# Substitutions in a minibinder against a Deinococcus DUF3108 protein

The target was a DUF3108 domain-containing protein from Deinococcus, or possibly one domain of it: MYAAPEAFTLTLTLGGRYAGEQSWAIHPERSAVVARVQTDFGGVLPEIRRVQTSRLHPRQHTSLGYAEGDGRGRASFEVNFDRRAGTVTLRQGRDEASAPLTTDYQDPVSLLLWLRAQVAQATPEDGGDPATPERTHAQLTGGRVLIQRLPDQEIAGVPCSGFYLRPGSAYVFVEQAAPWRLMRLIQPTDFGPVEANVSAAPGRRTAPAGAPERRRRRA

The starting design was a minibinder of 63 residues: MKIKYSKTELKLSLRLYASYLGGKSSPESLKSEEGKKIIEEFLEESENEENKEELKEILKERR

Predicted complex (target, then binder):
């Protein structure tokens, strides 16, 4: 997974109404997989930008570091999981903290990409049972995220594996075949639960708001 | 075995958990009802009893 650059966009809704867009960019580096997630709330929500970045171990997909901010200047929050020094360092503005690195950790972005890779490894083509356990855990600083497998479901005709995450009450749906897209994410926000769905074909992004161009889909 | 974080470390760790709250990424997000639920769920799942007590104290300082 993540051996070549990829980029994709999800469309955000709140209660079925347009609420913005989320753009993912993922690329390999020599010693890491690097991901950038830009969330642009809008539509029925205030226009707010959130930028999250993660560096993942290239094979294990555990977090090496995470940052978030508004995309302007230095990130307002950073964490570094330094395996070589054996330390976790956190920064919020000018406040800094450190602790021993006692285990492998996830961040909010690496967790999603790790789940996606778990689905890819659980390919039923070998005739075995699904490898994804009914319940598992991922580590964050100071605690765990419980990951509960949900019944499989189709999203836009595509078979998906579903997961419920605690704490946070998030839902993640991953396509069960290559390219294992993040088909749907549901996350709580200050505005309520926001649903992100894989975006329609690129040509629709340039169309004016209003009636869709059905003739292009038939051609 | 267990790690005891300072109050500053716990506040920063809570900030990371609030990242699942997809709104603003700030300490103010932790003060919302959704942020409070995230912290309470985290307290239920935490294996570190000393950190649980520090987290409870941090929640009491919230308005």
């Amino acid at each position: 997974m993540y051996a070549a650059p990829e980029a994709f966009t999800l469309t955000l809704t709140l209660g079925g109404r347009y609420a913005g867009e989320q753009s993912w960019a993922i690329h390999p580096e020599r010693s890491a997989v690097v991901a950038r997630v830009q969330t642009d709330f809008g539509g029925v929500l205030p226009e707010i930008r959130r930028v999250q970045t993660s560096r993942l171990h290239p094979r294990q997909h555990t977090s090496l570091g995470y940052a978030e901010g508004d995309g302007r200047g230095r990130a307002s929050f950073e964490v570094n999981f330094d395996r070589r020094a054996g330390t976790v360092t956190l920064r919020q503005g000018r406040d800094e903290a450190s602790a021993p690195l006692t285990t492998d950790y996830q961040d909010p972005v690496s967790l999603l990409l790790w789940l996606r890779a778990q689905v890819a490894q659980a390919t039923p083509e070998d005739g075995g049972d699904p490898a994804t356990p009914e319940r598992t855990h991922a580590q964050l600083t100071g605690g765990r995220v419980l990951i509960q497998r949900l019944p499989d479901q189709e999203i836009a005709g595509v078979p998906c594996s579903g997961f419920y995450l605690r704490p946070g009450s998030a839902y993640v749906f991953v396509e069960q075949a290559a390219p294992w897209r993040l088909m749907r994410l549901i996350q709580p926000t200050d505005f309520g639960p926001v649903e992100a769905n894989v975006s329609a074909a690129p040509g629709r992004r340039t169309a004016p708001a209003g009636a869709p161009e059905r003739r292009r889909r038939r051609a | 075995m267990k790690i005891k974080y300072s109050k500053t470390e716990l506040k920063l760790s809570l900030r990371l958990y609030a990242s699942y709250l997809g709104g603003k990424s700030s300490p103010e997000s932790l003060k919302s009802e959704e942020g409070k639920k995230i912290i309470e769920e985290f307290l239920e799942e935490s294996e570190n009893e000393e950190n649980k007590e520090e987290l409870k104290e941090i929640l009491k300082e919230r308005r």

The site was built mainly from the target's strands and loops. The binder's first helix lay against a largely nonpolar surface formed by target residues Y66, F77, L90, P108, L111, L140 and V145, with the charged R50 and E68 alongside. The binder's N-terminal end followed the target from A97 to T102, and its third helix and the following loop met target residues G142 to L146 and R166 to G168.

All structures and outcomes here came from computer predictions of the complex, and none was measured in an experiment. Each round made substitutions in the best design so far, called the parent, and compared the result with it.

Round 1. The substitution E45->D shortened a glutamate in the binder's third helix that lay against target L146 and formed a salt bridge with target R166. The variant scored level with the parent and was set aside. Aspartate kept the negative charge but held no steady contact with the target, probably for lack of reach. The salt bridge therefore seemed to contribute little, as is common for ion pairs exposed to water.

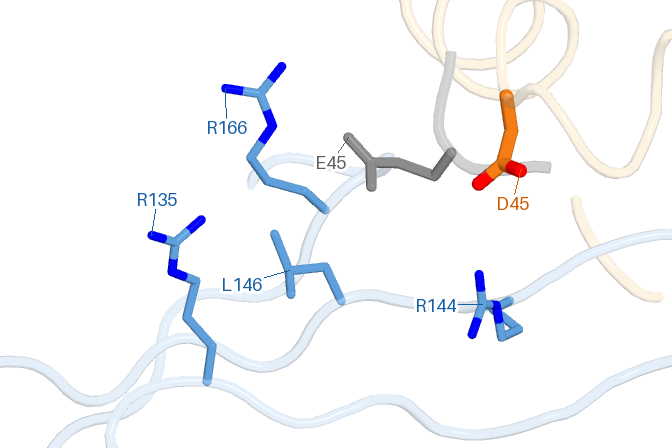
E45->D is shown near target R144, L146 and R166, with the old side chain in gray, the new one in orange and target residues in blue. The close-ups each come from a single predicted structure, whose polar contacts are dashed; some don't hold up in repeat predictions, and the text doesn't count them.

Round 2. E9->D applied the same shortening in the first helix, where the glutamate rested on target A97 and hydrogen-bonded to the backbone of target S98. The predicted effect was negative. The variant could not be placed on the target with confidence, so its contacts were unknown. A shorter side chain may have fallen short of that backbone, and aspartate also tends to suit a helix less well than glutamate.

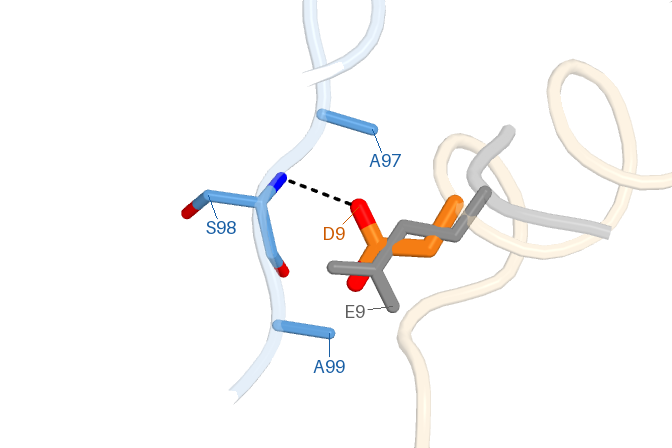
E9->D is shown beside target A97, S98 and A99.

Round 3. S19->N enlarged a first-helix serine that touched target P108, hydrogen-bonded to target E68 and used its backbone to bond to target R50. This design scored below the parent. No reliable arrangement of the complex emerged, but a plausible reading was that the small hydroxyl fitted a space where an amide could not keep the same geometry.

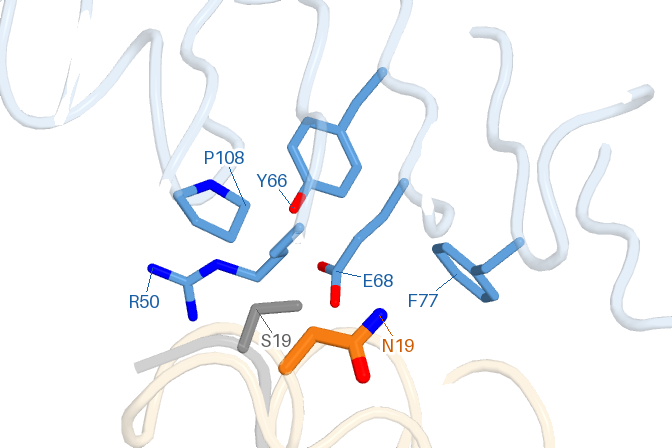
S19->N is shown among target R50, Y66, E68, F77 and P108.

Round 4. S13->N/P27->Y changed a first-helix serine that sat against target T141 and a second-helix proline that only grazed target Q92. Together they had a negative predicted effect, and the binder's position became uncertain. Asparagine may have crowded the target loop, or the loss of a rigid proline may have loosened the second helix. Neither substitution was tried alone.

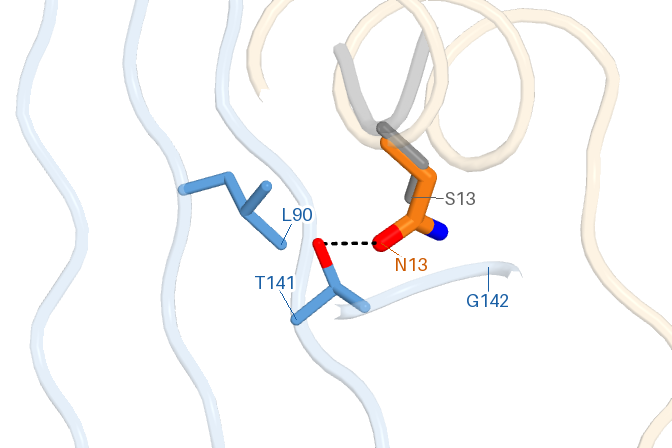
S13->N is shown with target L90, T141 and G142.

Round 5. Y17->H/E47->Q altered two binder residues facing the same stretch of the target. The first-helix tyrosine lay against target L140, T141 and G143 and hydrogen-bonded to the backbones of the last two. The glutamate, in the loop after the third helix, leaned on target R144 and formed a salt bridge with it. The predicted effect was neutral, and the parent stayed. H17 kept the contact with target L140 and the bond to T141, while Q47 found no steady partner. Elsewhere, binder S13 gained a hydrogen bond to target T141. Either the lost interactions mattered little or such gains offset them.

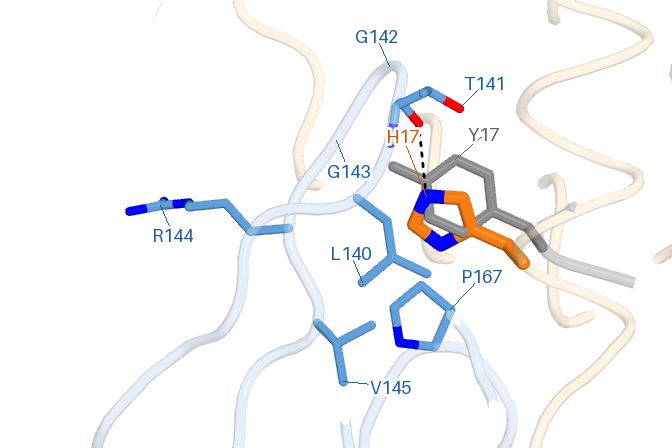
Y17->H is shown against target L140 to V145 and P167.

Round 6. L12->R/I38->H replaced a first-helix leucine that touched target L90 and Q92 and a third-helix isoleucine that rested on target G168. The pair scored below the parent and gave no trustworthy model of the complex. Both substitutions put polar groups where nonpolar side chains had met the target. The cost of stripping water from them, especially from a charged arginine, was a possible explanation, although their effects could not be separated.

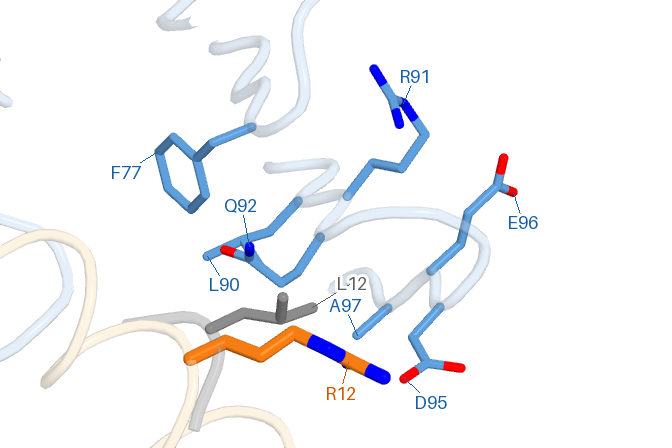
L12->R is shown with target F77, L90 to Q92 and D95 to A97.

Round 7. E9->Q exchanged acid for amide at the binder position that touched target A97 and bonded to the backbone of target S98. The variant scored above the parent and replaced it, so Q9 was carried forward. Glutamine kept both interactions and also settled against target S98. Binder L12 gained contact with target D95, and binder S19 with target Y66, while a few contacts elsewhere lapsed. Read alongside the aspartate in round 2, this suggested that the position benefited from the reach of glutamate but not from its charge. An amide can donate a hydrogen bond to a backbone as well as accept one, whereas a carboxylate can only accept.

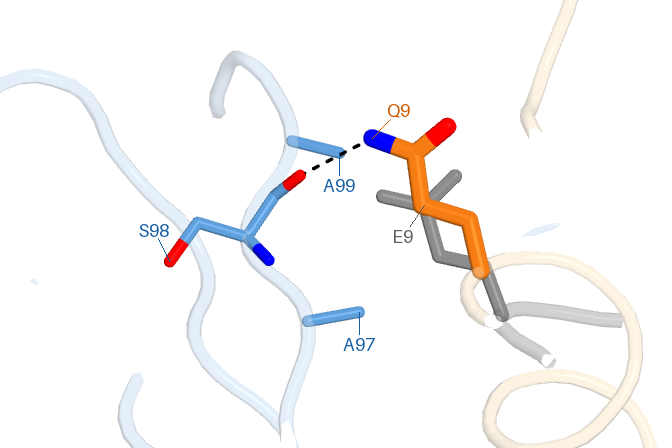
E9->Q is shown beside target A97, S98 and A99.

Round 8. E45->Q removed the charge from a third-helix glutamate that, in the new parent, only brushed target R144 and L146. The result was essentially unchanged, and the substitution was not kept. Q45 lay against target R144 and hydrogen-bonded to its backbone. Since neither losing contacts with aspartate nor gaining them with glutamine made a difference, this position appeared to be a tolerant one.

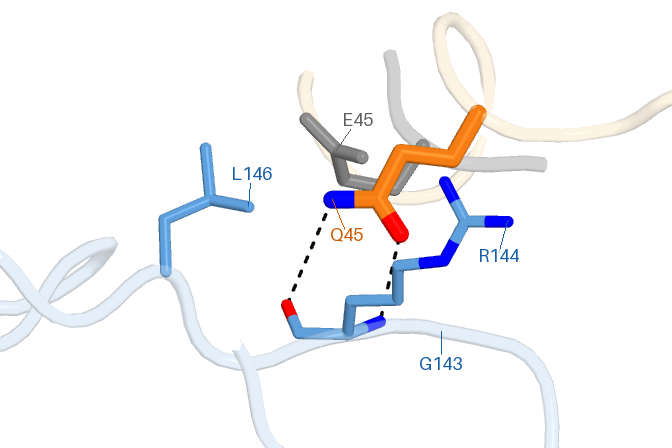
E45->Q is shown near target G143, R144 and L146.

Round 9. R15->K/G22->T changed a first-helix arginine that formed a salt bridge with target E68 and touched target F77 and Q92, along with a loop glycine whose backbone bonded to that of target P188. The predicted effect was negative. Lysine kept the same partners as arginine, while the backbone of T22 bonded to target R50 instead of P188. Binder Q9 also lost its bond to target S98. Threonine may have restricted a turn that relied on glycine's flexibility, or lysine may have been a poorer fit despite its similar contacts.

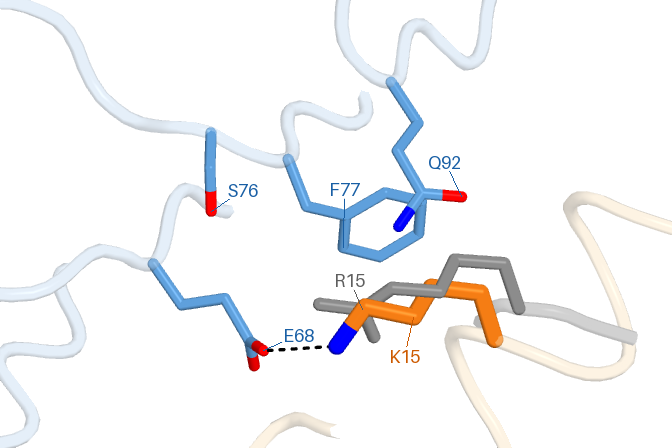
R15->K is shown with target E68, S76, F77 and Q92.

Round 10. A18->L added bulk at a first-helix position that had no steady contact with the target. It scored on a par with the parent, which was retained. Leucine made no lasting contact either, and nearby binder residues gained some contacts and lost others. The side chain probably pointed away from the site, where extra nonpolar surface had little to offer.

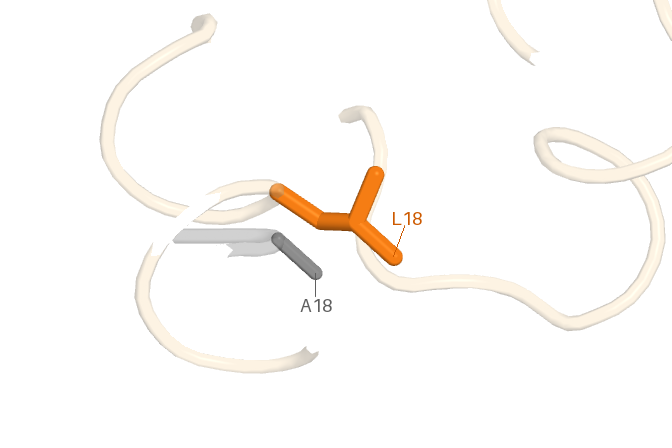
A18->L is shown with no target residue close enough to be drawn.

Round 11. F42->Q put a polar side chain in place of a third-helix phenylalanine that rested on target G142. There was no appreciable predicted effect, and the phenylalanine stayed. Q42 still touched target G142 and added a hydrogen bond to its backbone. Glycine leaves the main chain accessible, so a ring lying over it and an amide bonding to it may have been comparable solutions.

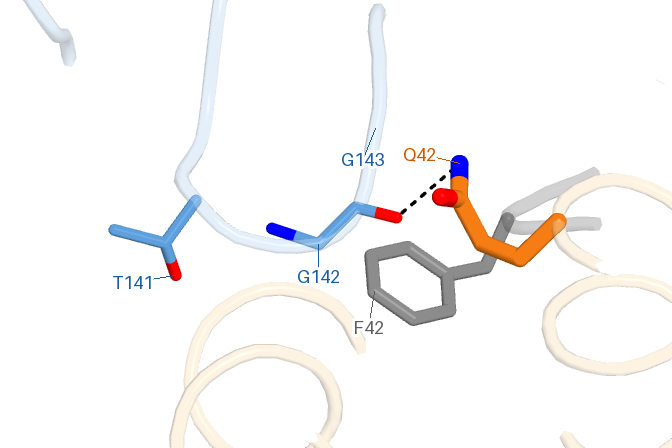
F42->Q is shown next to target T141, G142 and G143.

Round 12. L12->F/A18->M enlarged two first-helix residues. The leucine nestled among target L90, Q92, D95, E96 and A97, and the alanine had no regular partner. The design scored below the parent. F12 kept all the leucine's contacts and added target F77 and R91, while M18 made no steady contact. However, binder R15 lost touch with target Q92, and binder S19 with target Y66. The ring may have gained its contacts by displacing its neighbours. The tolerance of leucine at binder position 18 made F12 the likelier cause, though methionine was not tested alone.

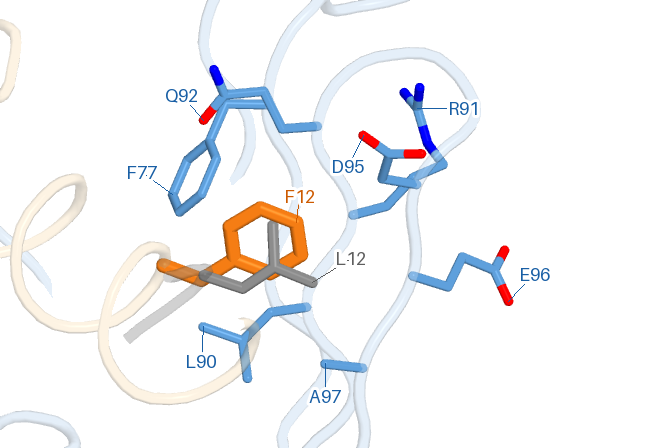
L12->F is shown among target F77, L90 to Q92 and D95 to A97.

Round 13. S32->N changed a binder loop serine that made only glancing contact with target D190. Its predicted effect was negative, and the binder could no longer be positioned reliably. So slight a contact did not explain the result. The serine may have mattered to the shape of the binder's own loop.

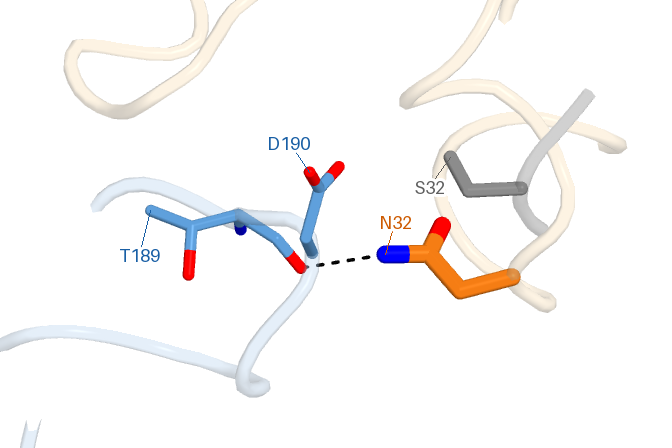
S32->N is shown near target T189 and D190.

Round 14. Y17->F removed the hydroxyl from the binder tyrosine, which in this parent touched target L140, G142, G143 and P167 and bonded to the backbones of G143 and R144. The variant scored about the same as the parent and was not adopted. F17 retained only the contact with target P167, while binder S13 gained a hydrogen bond to target T141 and the backbone of binder Y20 gained one to target Q187. The hydroxyl appeared dispensable, perhaps because adjustments along the helix made up for it.

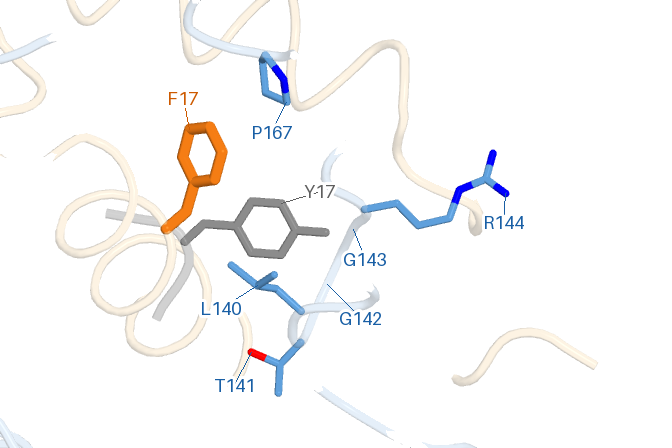
Y17->F is shown against target L140 to R144 and P167.

Round 15. G23->I gave a branched side chain to a binder loop position that lay at the fringe of target F41, R50 and T189. The predicted effect was neutral, leaving the parent in place. I23 settled against target T189, but binder S25 lost its hydrogen bond to target E68. Modest gains in contact may have been cancelled by a shift in the loop.

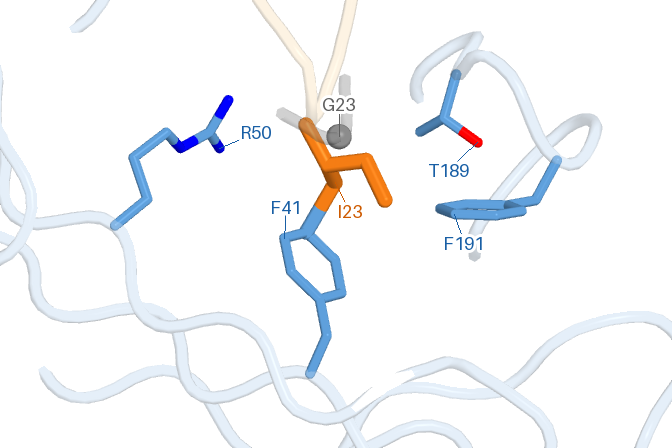
G23->I is shown with target F41, R50, T189 and F191.

Round 16. Y17->W/E47->V replaced the tyrosine that lay against target L140, G142, G143 and P167 and bonded to the backbones of G143 and R144, together with the loop glutamate that formed a salt bridge with target R144. The design scored far above the parent, and both substitutions were kept. W17 spanned target L140, G143, R144, V145 and P167 and hydrogen-bonded to the backbone of T141. V47 only skimmed target G142 and G143, while binder I3 gained contact with target T102, and binder Y5 with target T141 and G142. Tryptophan offers a broad ring and an NH donor, which plausibly suited this mix of nonpolar side chains and accessible backbone better than the smaller rings of histidine, phenylalanine or tyrosine. Valine may also have helped by letting its loop settle differently, so the gain belonged to the pair.

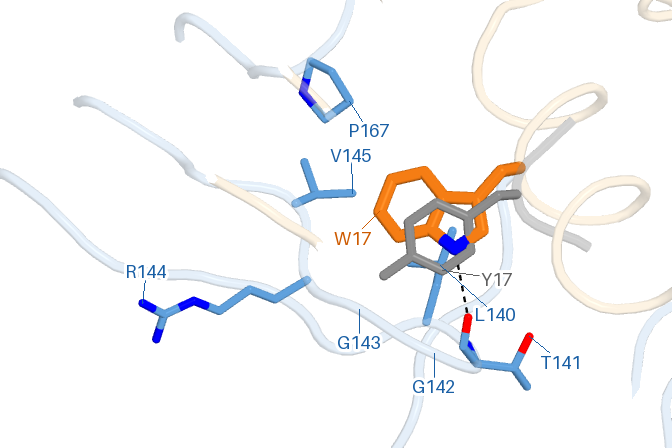
Y17->W is shown against target L140 to V145 and P167.

The best design overall carried E9->Q/Y17->W/E47->V, scored far above the starting design and had a confidently predicted interface. Its sequence was: MKIKYSKTQLKLSLRLWASYLGGKSSPESLKSEEGKKIIEEFLEESVNEENKEELKEILKERR

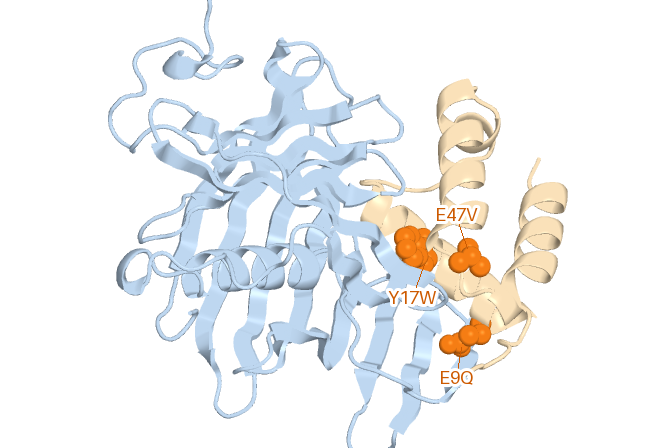
The whole final complex is shown with the target in pale blue, the binder in pale orange and the side chains that differ from the start as orange spheres.

The predictions favored a binder whose first helix carried most of the interface. In the best design, binder L12 lay against target L90 and A97, binder L16 against target Y66, F77, P108 and L140, and binder Y20 against target L111, L140, V145 and P167. Binder positions 16 and 20 were never varied, so the case for large nonpolar or aromatic side chains there rested on their modelled contacts. Around this core, binder R15 and S19 engaged target E68, and binder S13 bonded to target T141.

The improvements in predicted binding came from glutamine at binder position 9, long enough to reach the target backbone but uncharged, and from tryptophan at 17 combined with valine at 47. Binder positions 18, 23, 42 and 45 accepted the single substitutions tried without benefit, and the salt bridges to target R144 and R166 appeared expendable.

The predictions disfavored aspartate at binder position 9 and asparagine in place of the small serines at 19 and 32. Less certainly, because the substitutions came in pairs, they also argued against a charged or aromatic residue at 12 and for leaving binder S13, R15, G22, P27 and I38 as they were. Overall, they favored side chains matched in size to the nonpolar surface, with uncharged hydrogen-bonding groups where the target's backbone was within reach.